The target is a PqqD family protein from Lachnospiraceae, possibly a single domain of it: MERDEKSSVTLSSSETQEHLPEGTKEENVRVFRANPNFLLREVAGESVLVPVGEAGMFENSVISLNETCSFLWKLFQEPRSAEDVIAEARKEYSDPDGEMEQGIKDFIREYLQYGLLKEE

The starting binder is a 120-residue nanobody: QGQLVESGGGLVQPGGSLRLSCADAGDISGVIYMAWYRQAPGKERELVARIYSDGSIEYADFVKGRFTISRDNAKSTLYLQMNSLKPEDTAMYYCARYQGDGRLIYRTYWGQGTRVTVSA

Modelled complex:
Amino acid sequence: MERDEKSSVTLSSSETQEHLPEGTKEENVRVFRANPNFLLREVAGESVLVPVGEAGMFENSVISLNETCSFLWKLFQEPRSAEDVIAEARKEYSDPDGEMEQGIKDFIREYLQYGLLKEE
Amino acid sequence: QGQLVESGGGLVQPGGSLRLSCADAGDISGVIYMAWYRQAPGKERELVARIYSDGSIEYADFVKGRFTISRDNAKSTLYLQMNSLKPEDTAMYYCARYQGDGRLIYRTYWGQGTRVTVSA
């Protein structure tokens, strides 16, 4: 039985990969940013998103983030593509099972669905 | 926001009893626990009792056997039976539902609260 546990994208310590620069990103590259109506707070070693202002379905609730989701949320404080975030995650985490890219895409998809990320 | 509605609060003499109810019309799939919290004037909100989806129960130390949390799944209602009430139990009492939404989003929904006043 899961008690207080949060589901997460699983990341572990990383080995650095070099990416070939591609110059500019294509105009059809999707870019996302954290919804400014939610603020990340660290309380007693736990990360939560607290709605501020209009929060829609999240009014009177808080959202719990594990370490991995908190890391991704912080990256999206600036507009970023999925590829940008994957590259940053590879600097900090290893991907022994080859699941990091899909996990990050799942994070983006779900957070967009719930209005926690916005596409720019 | 949520679909939690508390009732059953009121004014009661020390030593008296009250039964709080929390009607929960929301989708309970993914529920990890339901709980009662309370907040006295000038104090932080604190846990009173928690019932997990597997049926296990936690009580705050101050409860000392005086309160009983229960859930009637057929009626989608959470209860708090409060006996041997003391002036120190005076507070707003809140129902909470902690659940997962999708794979990566965990949140606590709150009700509006019901007031309990214990005074001579």
């Amino acid at each position: 039985m899961e008690r207080d546990e949060k589901s997460s994208v699983t990341l572990s310590s990383s080995e650095t990969q070099e990416h070939l620069p591609e110059g500019t990103k294509e105009e059809n590259v999707r870019v996302f940013r954290a919804n400014p109506n939610f603020l990340l707070r660290e309380v007693a070693g736990e990360s939560v998103l607290v709605p501020v202002g209009e929060a829609g379905m999240f009014e009177n609730s808080v959202i719990s983030l594990n370490e991995t989701c908190s890391f991704l949320w912080k990256l999206f404080q600036e507009p970023r593509s999925a590829e940008d975030v994957i590259a940053e995650a590879r600097k900090e985490y290893s991907d022994p099972d080859g699941e990091m890219e899909q996990g990050i895409k799942d994070f983006i998809r779900e957070y967009l669905q719930y209005g926690l990320l916005k596409e720019e | 926001q949520g679909q939690l509605v508390e009732s059953g609060g009121g004014l009661v003499q020390p030593g008296g009893s009250l039964r709080l109810s929390c009607a929960d019309a929301g989708d309970i799939s993914g529920v990890i626990y339901m709980a009662w919290y309370r907040q006295a004037p000038g104090k932080e909100r604190e846990l009173v009792a928690r019932i997990y989806s597997d049926g296990s129960i936690e009580y705050a130390d101050f409860v000392k056997g005086r309160f009983t949390i229960s859930r009637d799944n057929a009626k989608s209602t959470l209860y708090l039976q409060m006996n041997s009430l003391k002036p120190e139990d005076t507070a707003m009492y809140y129902c909470a539902r902690y659940q997962g939404d999708g794979r990566l989003i965990y949140r606590t929904y709150w009700g509006q609260g019901t007031r309990v006043t214990v005074s001579a």

The site combines a target strand (S61 to S64), the loop before it (M57 to N60), and a helical surface bearing F107, E110, Y111 and Y114. The nanobody's CDR3 loop pairs with the strand through backbone hydrogen bonds and rests side chains against the helix, while CDR2 and parts of CDR3 meet the target's N-terminal segment.

Numbering runs sequentially along each chain, without an antibody scheme. Every mutation is in the binder and is compared with the baseline, the best design so far. All structures and outcomes here are computed predictions, and real binding may differ.

Problem: Binder L104 sits against target S8, V9, F107 and E110, with a backbone hydrogen bond to E110. What does L104→G do?

Solution: It gives a predicted loss, and the variant has no reliable pose. Glycine can still make backbone bonds, so the likely cost is leucine's hydrophobic packing, along with added loop flexibility.

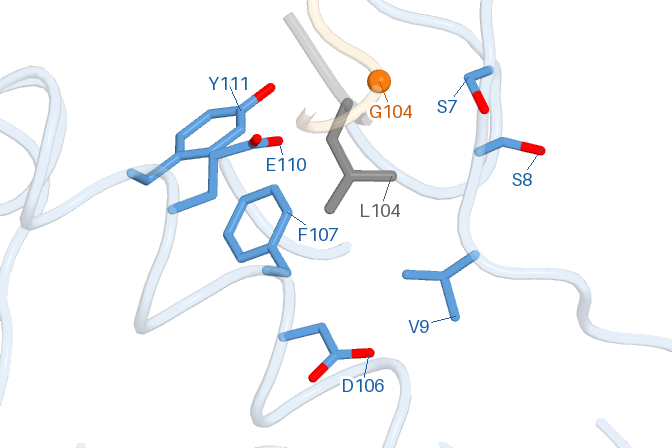
L104→G overlaid on the baseline pose, with the old residue in gray, the new one in orange, and target residues including V9, F107 and E110 in blue. The close-ups each come from a single predicted structure, whose polar contacts are dashed; a bond that most other predictions lack is treated as absent in the text.

Problem: Binder T108 pairs its backbone with that of target V62. How does T108→H fare?

Solution: The result is a predicted loss, with the binder's placement uncertain. Threonine's branched side chain favors an extended strand, and histidine may support that pairing less well.

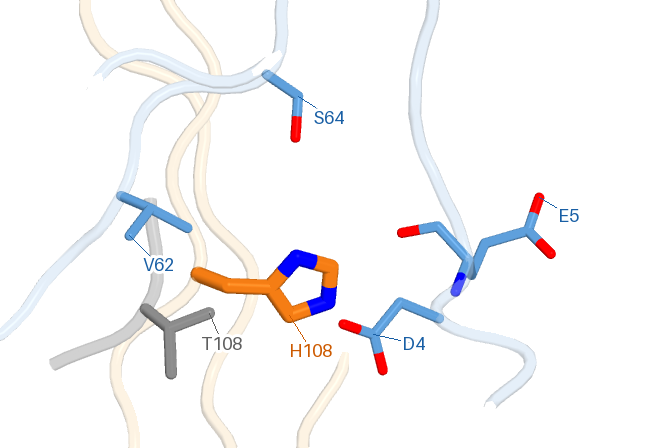
T108→H beside target V62 and S64.

Problem: Binder I105 nestles among target E110, Y111, Y114 and L116. What happens with I105→Y?

Solution: A loss is predicted, and no dependable complex emerges. Tyrosine is probably too large for this mostly hydrophobic pocket.

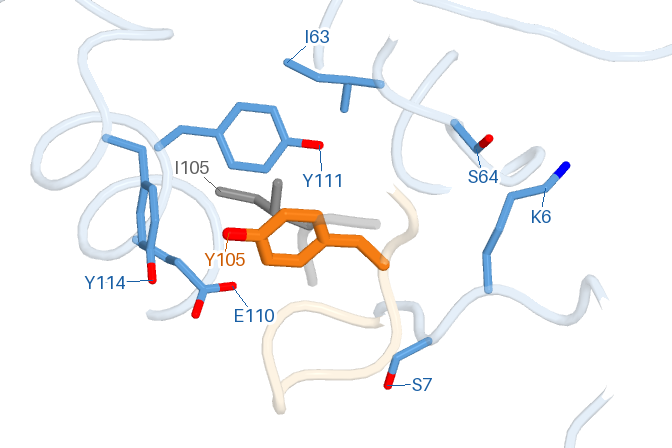
I105→Y on the baseline pose, near target I63, Y111 and Y114.

Problem: In CDR2, binder D54 forms a salt bridge with target R3. What follows from D54→S?

Solution: The prediction is essentially unchanged, so the baseline stays. S54 has no steady partner and binder S56 loses its hydrogen bond to target R3, while binder R107 gains contact with target S61. The links to R3 seem dispensable, perhaps because water competes well for such polar groups.

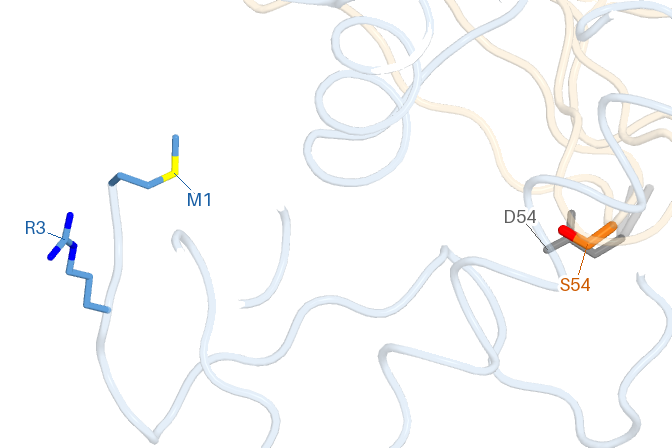
D54→S with target M1 and R3.

Problem: Binder R107 lies against target F58. What is the effect of R107→L?

Solution: This is a predicted loss, without a trustworthy pose. Leucine might seem a natural neighbor for an aromatic ring, but hydrophobicity alone apparently cannot replace arginine here.

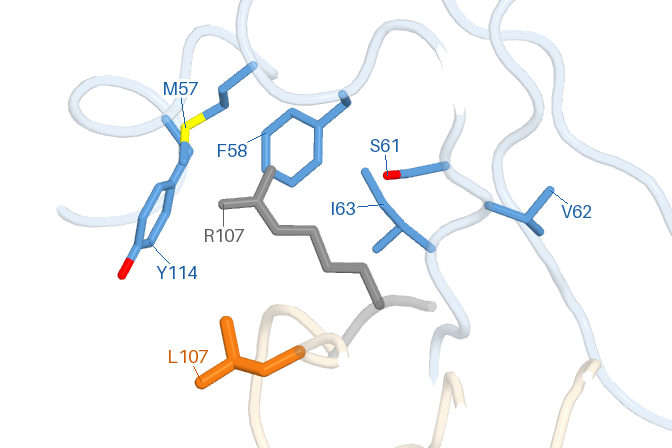
R107→L near target M57, F58 and S61.

Problem: At the same contact with target F58, what does R107→K do?

Solution: Lysine also brings a predicted loss and an unsettled pose. Since it keeps the positive charge, the two variants suggest a need for arginine's flat guanidinium group, which can stack on rings and donate hydrogen bonds in several directions.

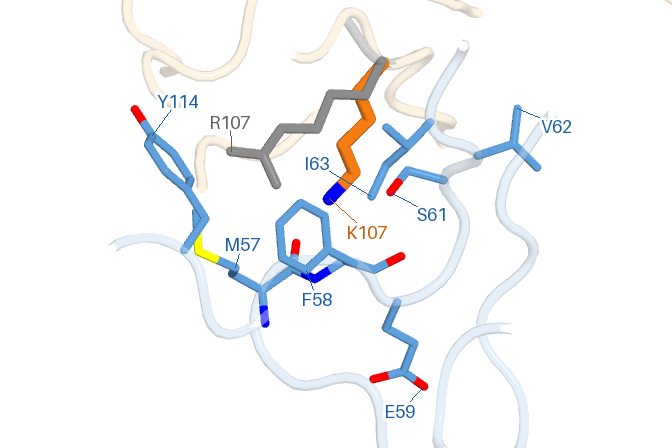
R107→K on the baseline pose, beside target F58, E59 and S61.

Problem: Binder Y33, in CDR1, has no steady contact with the target. How does Y33→N compare?

Solution: It registers a predicted loss, and the binder cannot be placed reliably. Direct contacts do not explain this, though the ring may help support the binding loops.

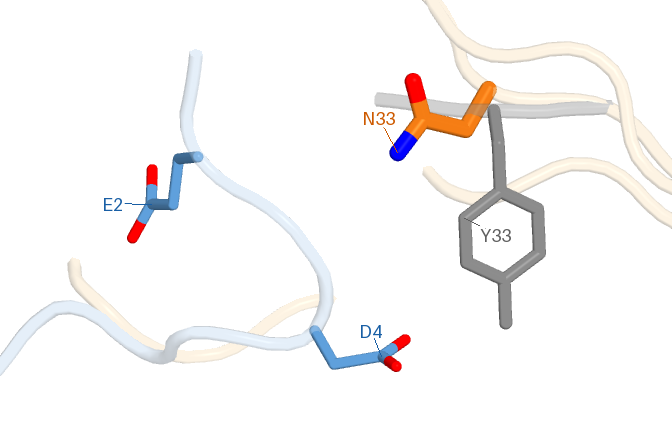
Y33→N on the baseline pose, with target E2 and D4.

Problem: Binder Y106 touches target K6 and S7 and pairs with the backbone of target S64. What comes of Y106→F?

Solution: A predicted loss follows, with no well-defined pose. Only the hydroxyl is removed, so a polar tip may suit these polar surroundings, although no specific bond accounts for it.

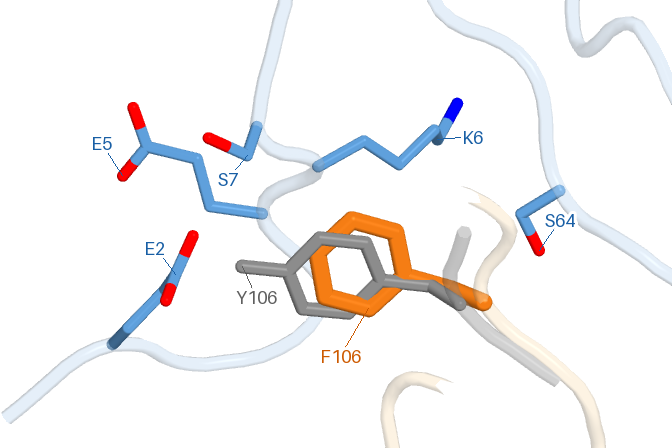
Y106→F on the baseline pose, near target K6, S7 and S64.

Problem: What does L104→H do to the binder leucine that meets target S8, V9, F107 and E110?

Solution: The variant shows a predicted loss, and its docking is uncertain. Taken with the glycine result, this suggests that the surface around target F107 prefers a nonpolar side chain of leucine's shape.

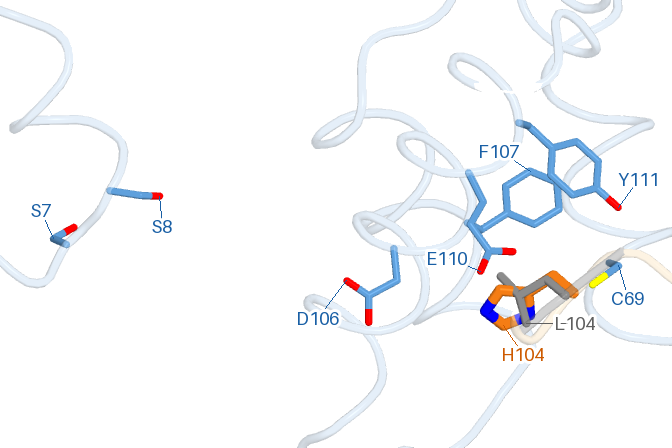
L104→H among target D106, F107 and E110.

Problem: Y106→K puts a flexible, charged chain where the binder's ring meets target K6 and S7. How does it fare?

Solution: The outcome is a predicted loss with no clear binding arrangement. Lysine lacks tyrosine's ring and hydroxyl, and its charge may be unwelcome beside target K6.

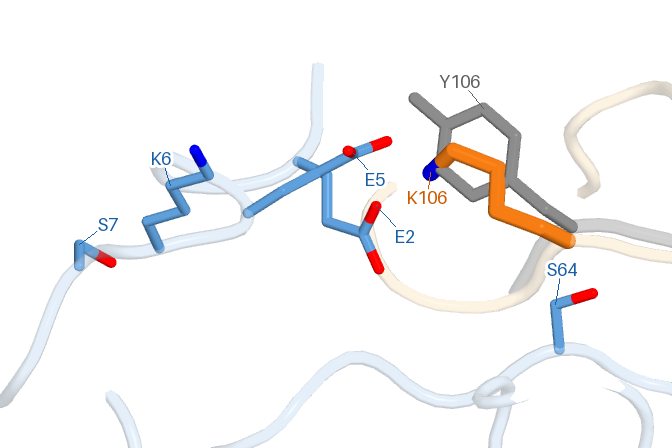
Y106→K with target E5, K6 and S7.

Problem: Binder R50, in CDR2, makes no lasting target contact. What happens with R50→K?

Solution: It yields a predicted gain and becomes the baseline. K50 has no steady target contact either, but binder R107 now touches target S61, while binder W110 loses its backbone bond to target N60. The benefit is presumably indirect, and these shifts do not clearly explain it.

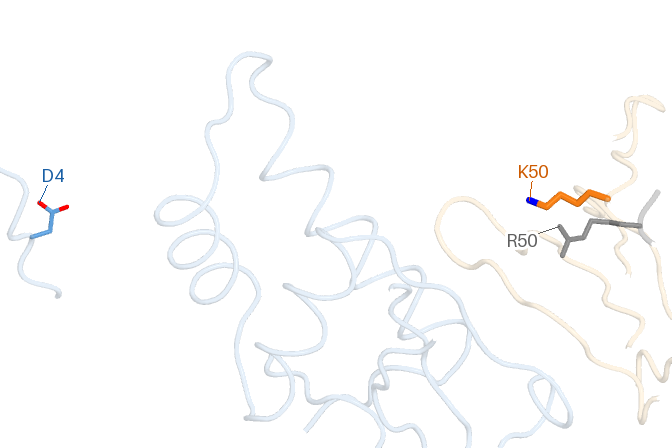
R50→K with target D4.

Problem: Binder Y109 hydrogen-bonds to the backbone of target M57 and leans on target N60 and S61. What does Y109→R do?

Solution: The predicted gain is large, and the mutation joins K50 in the baseline. R109 keeps the bond to M57 without tyrosine's packing. Binder R107 adds contact with target I63, and binder W110 regains its backbone bond to target N60. A flexible arginine may reach the target loop while letting the neighboring strands pair more fully.

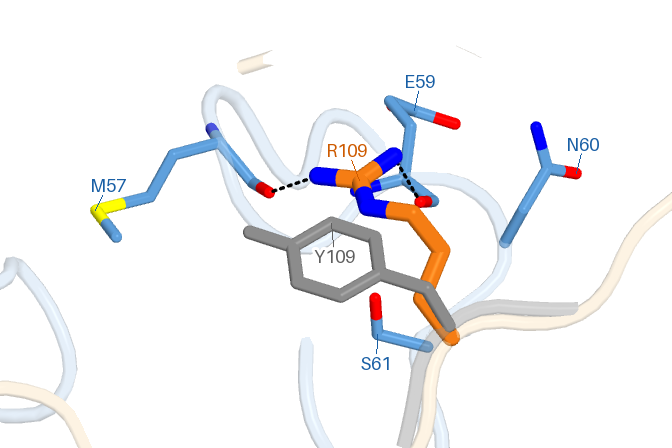
Y109→R near target M57, E59 and N60, with the old binder overlaid on the new pose.

Problem: In this baseline, binder Y98 hydrogen-bonds to the backbone of target E5. What is the effect of Y98→K?

Solution: A large loss is predicted. K98 only grazes target E46 and S64, and binder Y106 loses its packing against target E5 and K6. Y98 probably helps hold the target's N-terminal segment against CDR3.

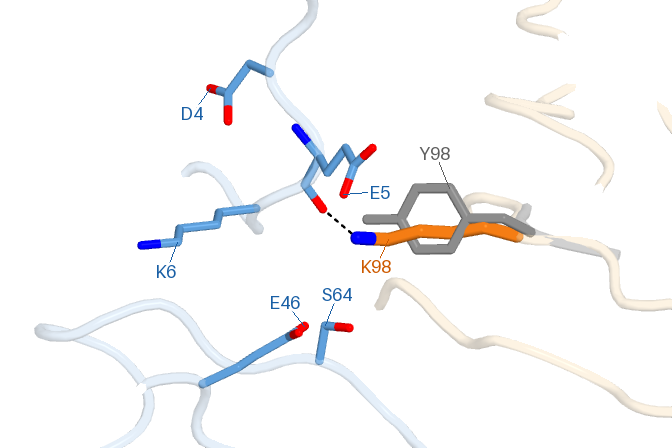
Y98→K with target E5, K6, E46 and S64.

Problem: Binder I105 now contacts target F58 as well as E110, Y111, Y114 and L116. How does I105→F compare?

Solution: It causes a large predicted loss and leaves no credible pose. Phenylalanine has no hydroxyl to blame, so both aromatic substitutions point to ring size or shape as the likely trouble.

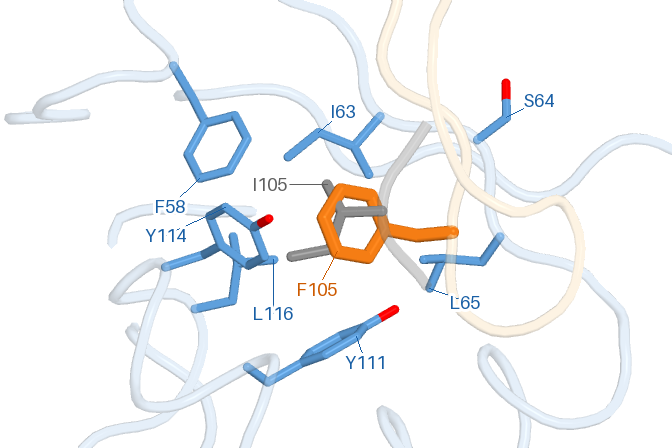
I105→F among target F58, I63, Y111, Y114 and L116.

Problem: Binder Y106 now lies along target E5, K6 and S7, still paired with target S64. What follows from Y106→T?

Solution: This variant is a predicted loss. T106 keeps the backbone pairing and adds a hydrogen bond to the backbone of S64, but the N-terminal packing disappears. The new bond apparently cannot make up for the full tyrosine side chain.

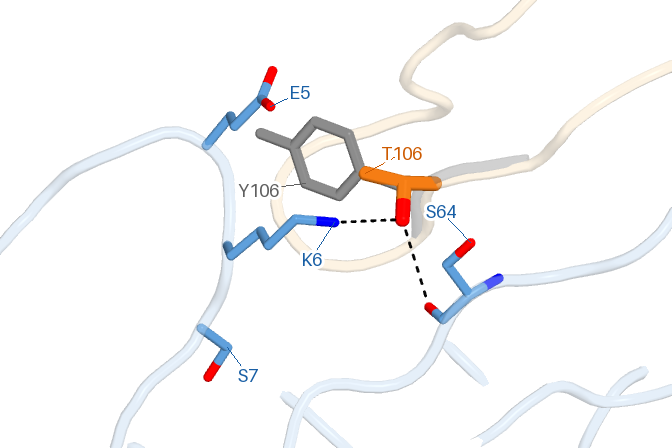
Y106→T beside target E5, K6, S7 and S64.

Problem: With K50 and R109 in place, binder Y33 rests on target D4. What does Y33→N do in this setting?

Solution: Here the predicted loss is large, and the pose is unresolved. The shorter asparagine may miss D4, but the earlier loss without that contact suggests the ring also has a structural role.

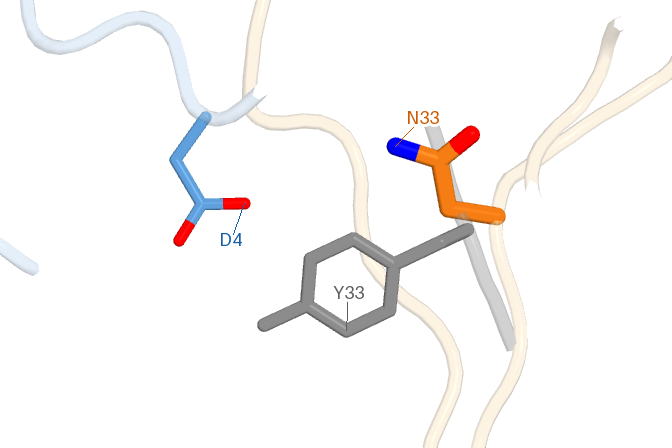
Y33→N on the baseline pose, beside target D4.

Problem: Binder D101 sits against target Y114. What happens with D101→I?

Solution: A gain is predicted, and I101 enters the baseline. It still touches Y114, and a nonpolar side chain plausibly suits that ring better than a carboxylate does. Binder I105 gains a backbone hydrogen bond to target E110, and binder W110 settles against target V62. In exchange, binder G102 loses its backbone bond to target Y114, and binder R107 leaves target I63.

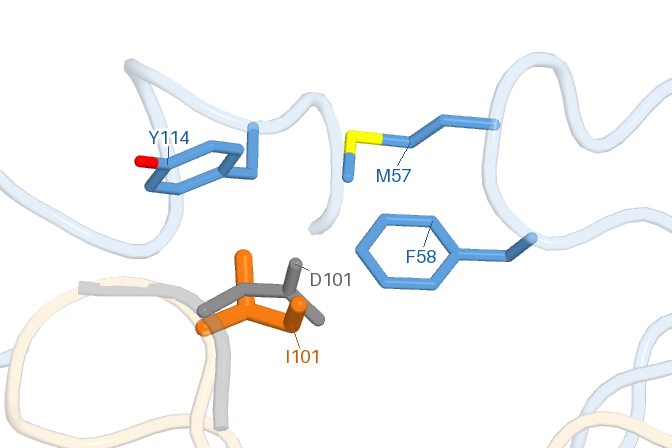
D101→I near target M57, F58 and Y114.

Problem: Binder R103 hydrogen-bonds through its backbone to target E110. How does R103→P fare?

Solution: The prediction stays about level, and R103 is retained. Proline has no backbone NH to donate and only brushes target S8 and E110. Binder I101 gains contact with target F58 and a backbone bond to target Y114, and binder L104 gains a backbone bond to target Y111, while binder I105 loses contact with target I63. These changes may roughly cancel.

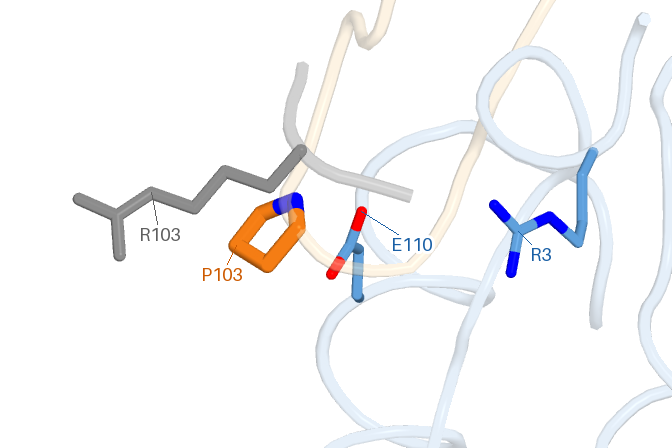
R103→P with target R3 and E110.

Problem: Starting from that same backbone bond to target E110, what does R103→K do?

Solution: There is no appreciable predicted change, and the baseline holds. K103 makes the same bond. Together with proline, it suggests that the arginine side chain contributes little here.

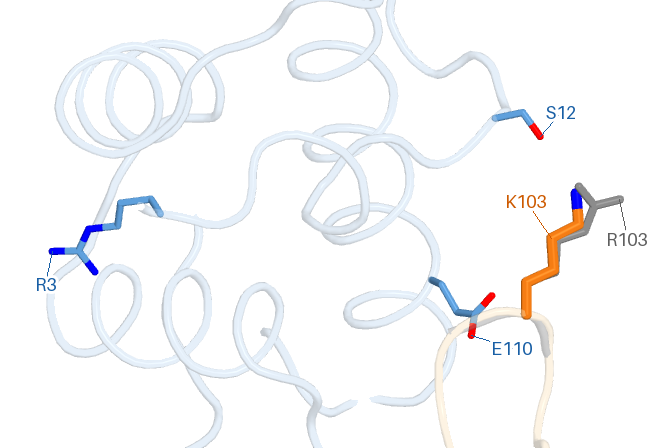
R103→K with target R3, S12 and E110.

The best design overall is R50→K + D101→I + Y109→R, a large predicted gain over the start: QGQLVESGGGLVQPGGSLRLSCADAGDISGVIYMAWYRQAPGKERELVAKIYSDGSIEYADFVKGRFTISRDNAKSTLYLQMNSLKPEDTAMYYCARYQGIGRLIYRTRWGQGTRVTVSA

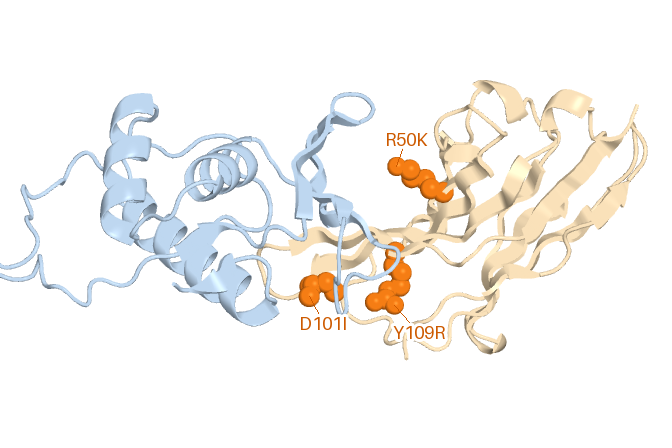
The final complex, with the target in pale blue, the binder in pale orange, and side chains that differ from the start as orange spheres.

For this target, the predictions favor a binder that pairs with the target strand while covering the neighboring hydrophobic surface. The backbones of binder Y106, T108 and framework W110 meet target S64, V62 and N60, respectively. Nonpolar, aliphatic side chains supply much of the packing: binder I101 on target Y114, binder L104 on target F107, and binder I105 among target F58, I63, Y111, Y114 and L116. Arginine is favored at binder positions 107 and 109, both of which hydrogen-bond to the backbone of target M57 in the final model.

Elsewhere in the binder, the predictions favor tyrosine at 33, 98 and 106 and lysine at 50, even though these side chains lack steady target contacts in the final model. Positions 54 and 103 tolerate the substitutions tried. The changes to avoid, by the same predictions, are aromatic rings at 105, glycine or histidine at 104, histidine at 108, and even conservative-looking swaps such as Y106→F and R107→K.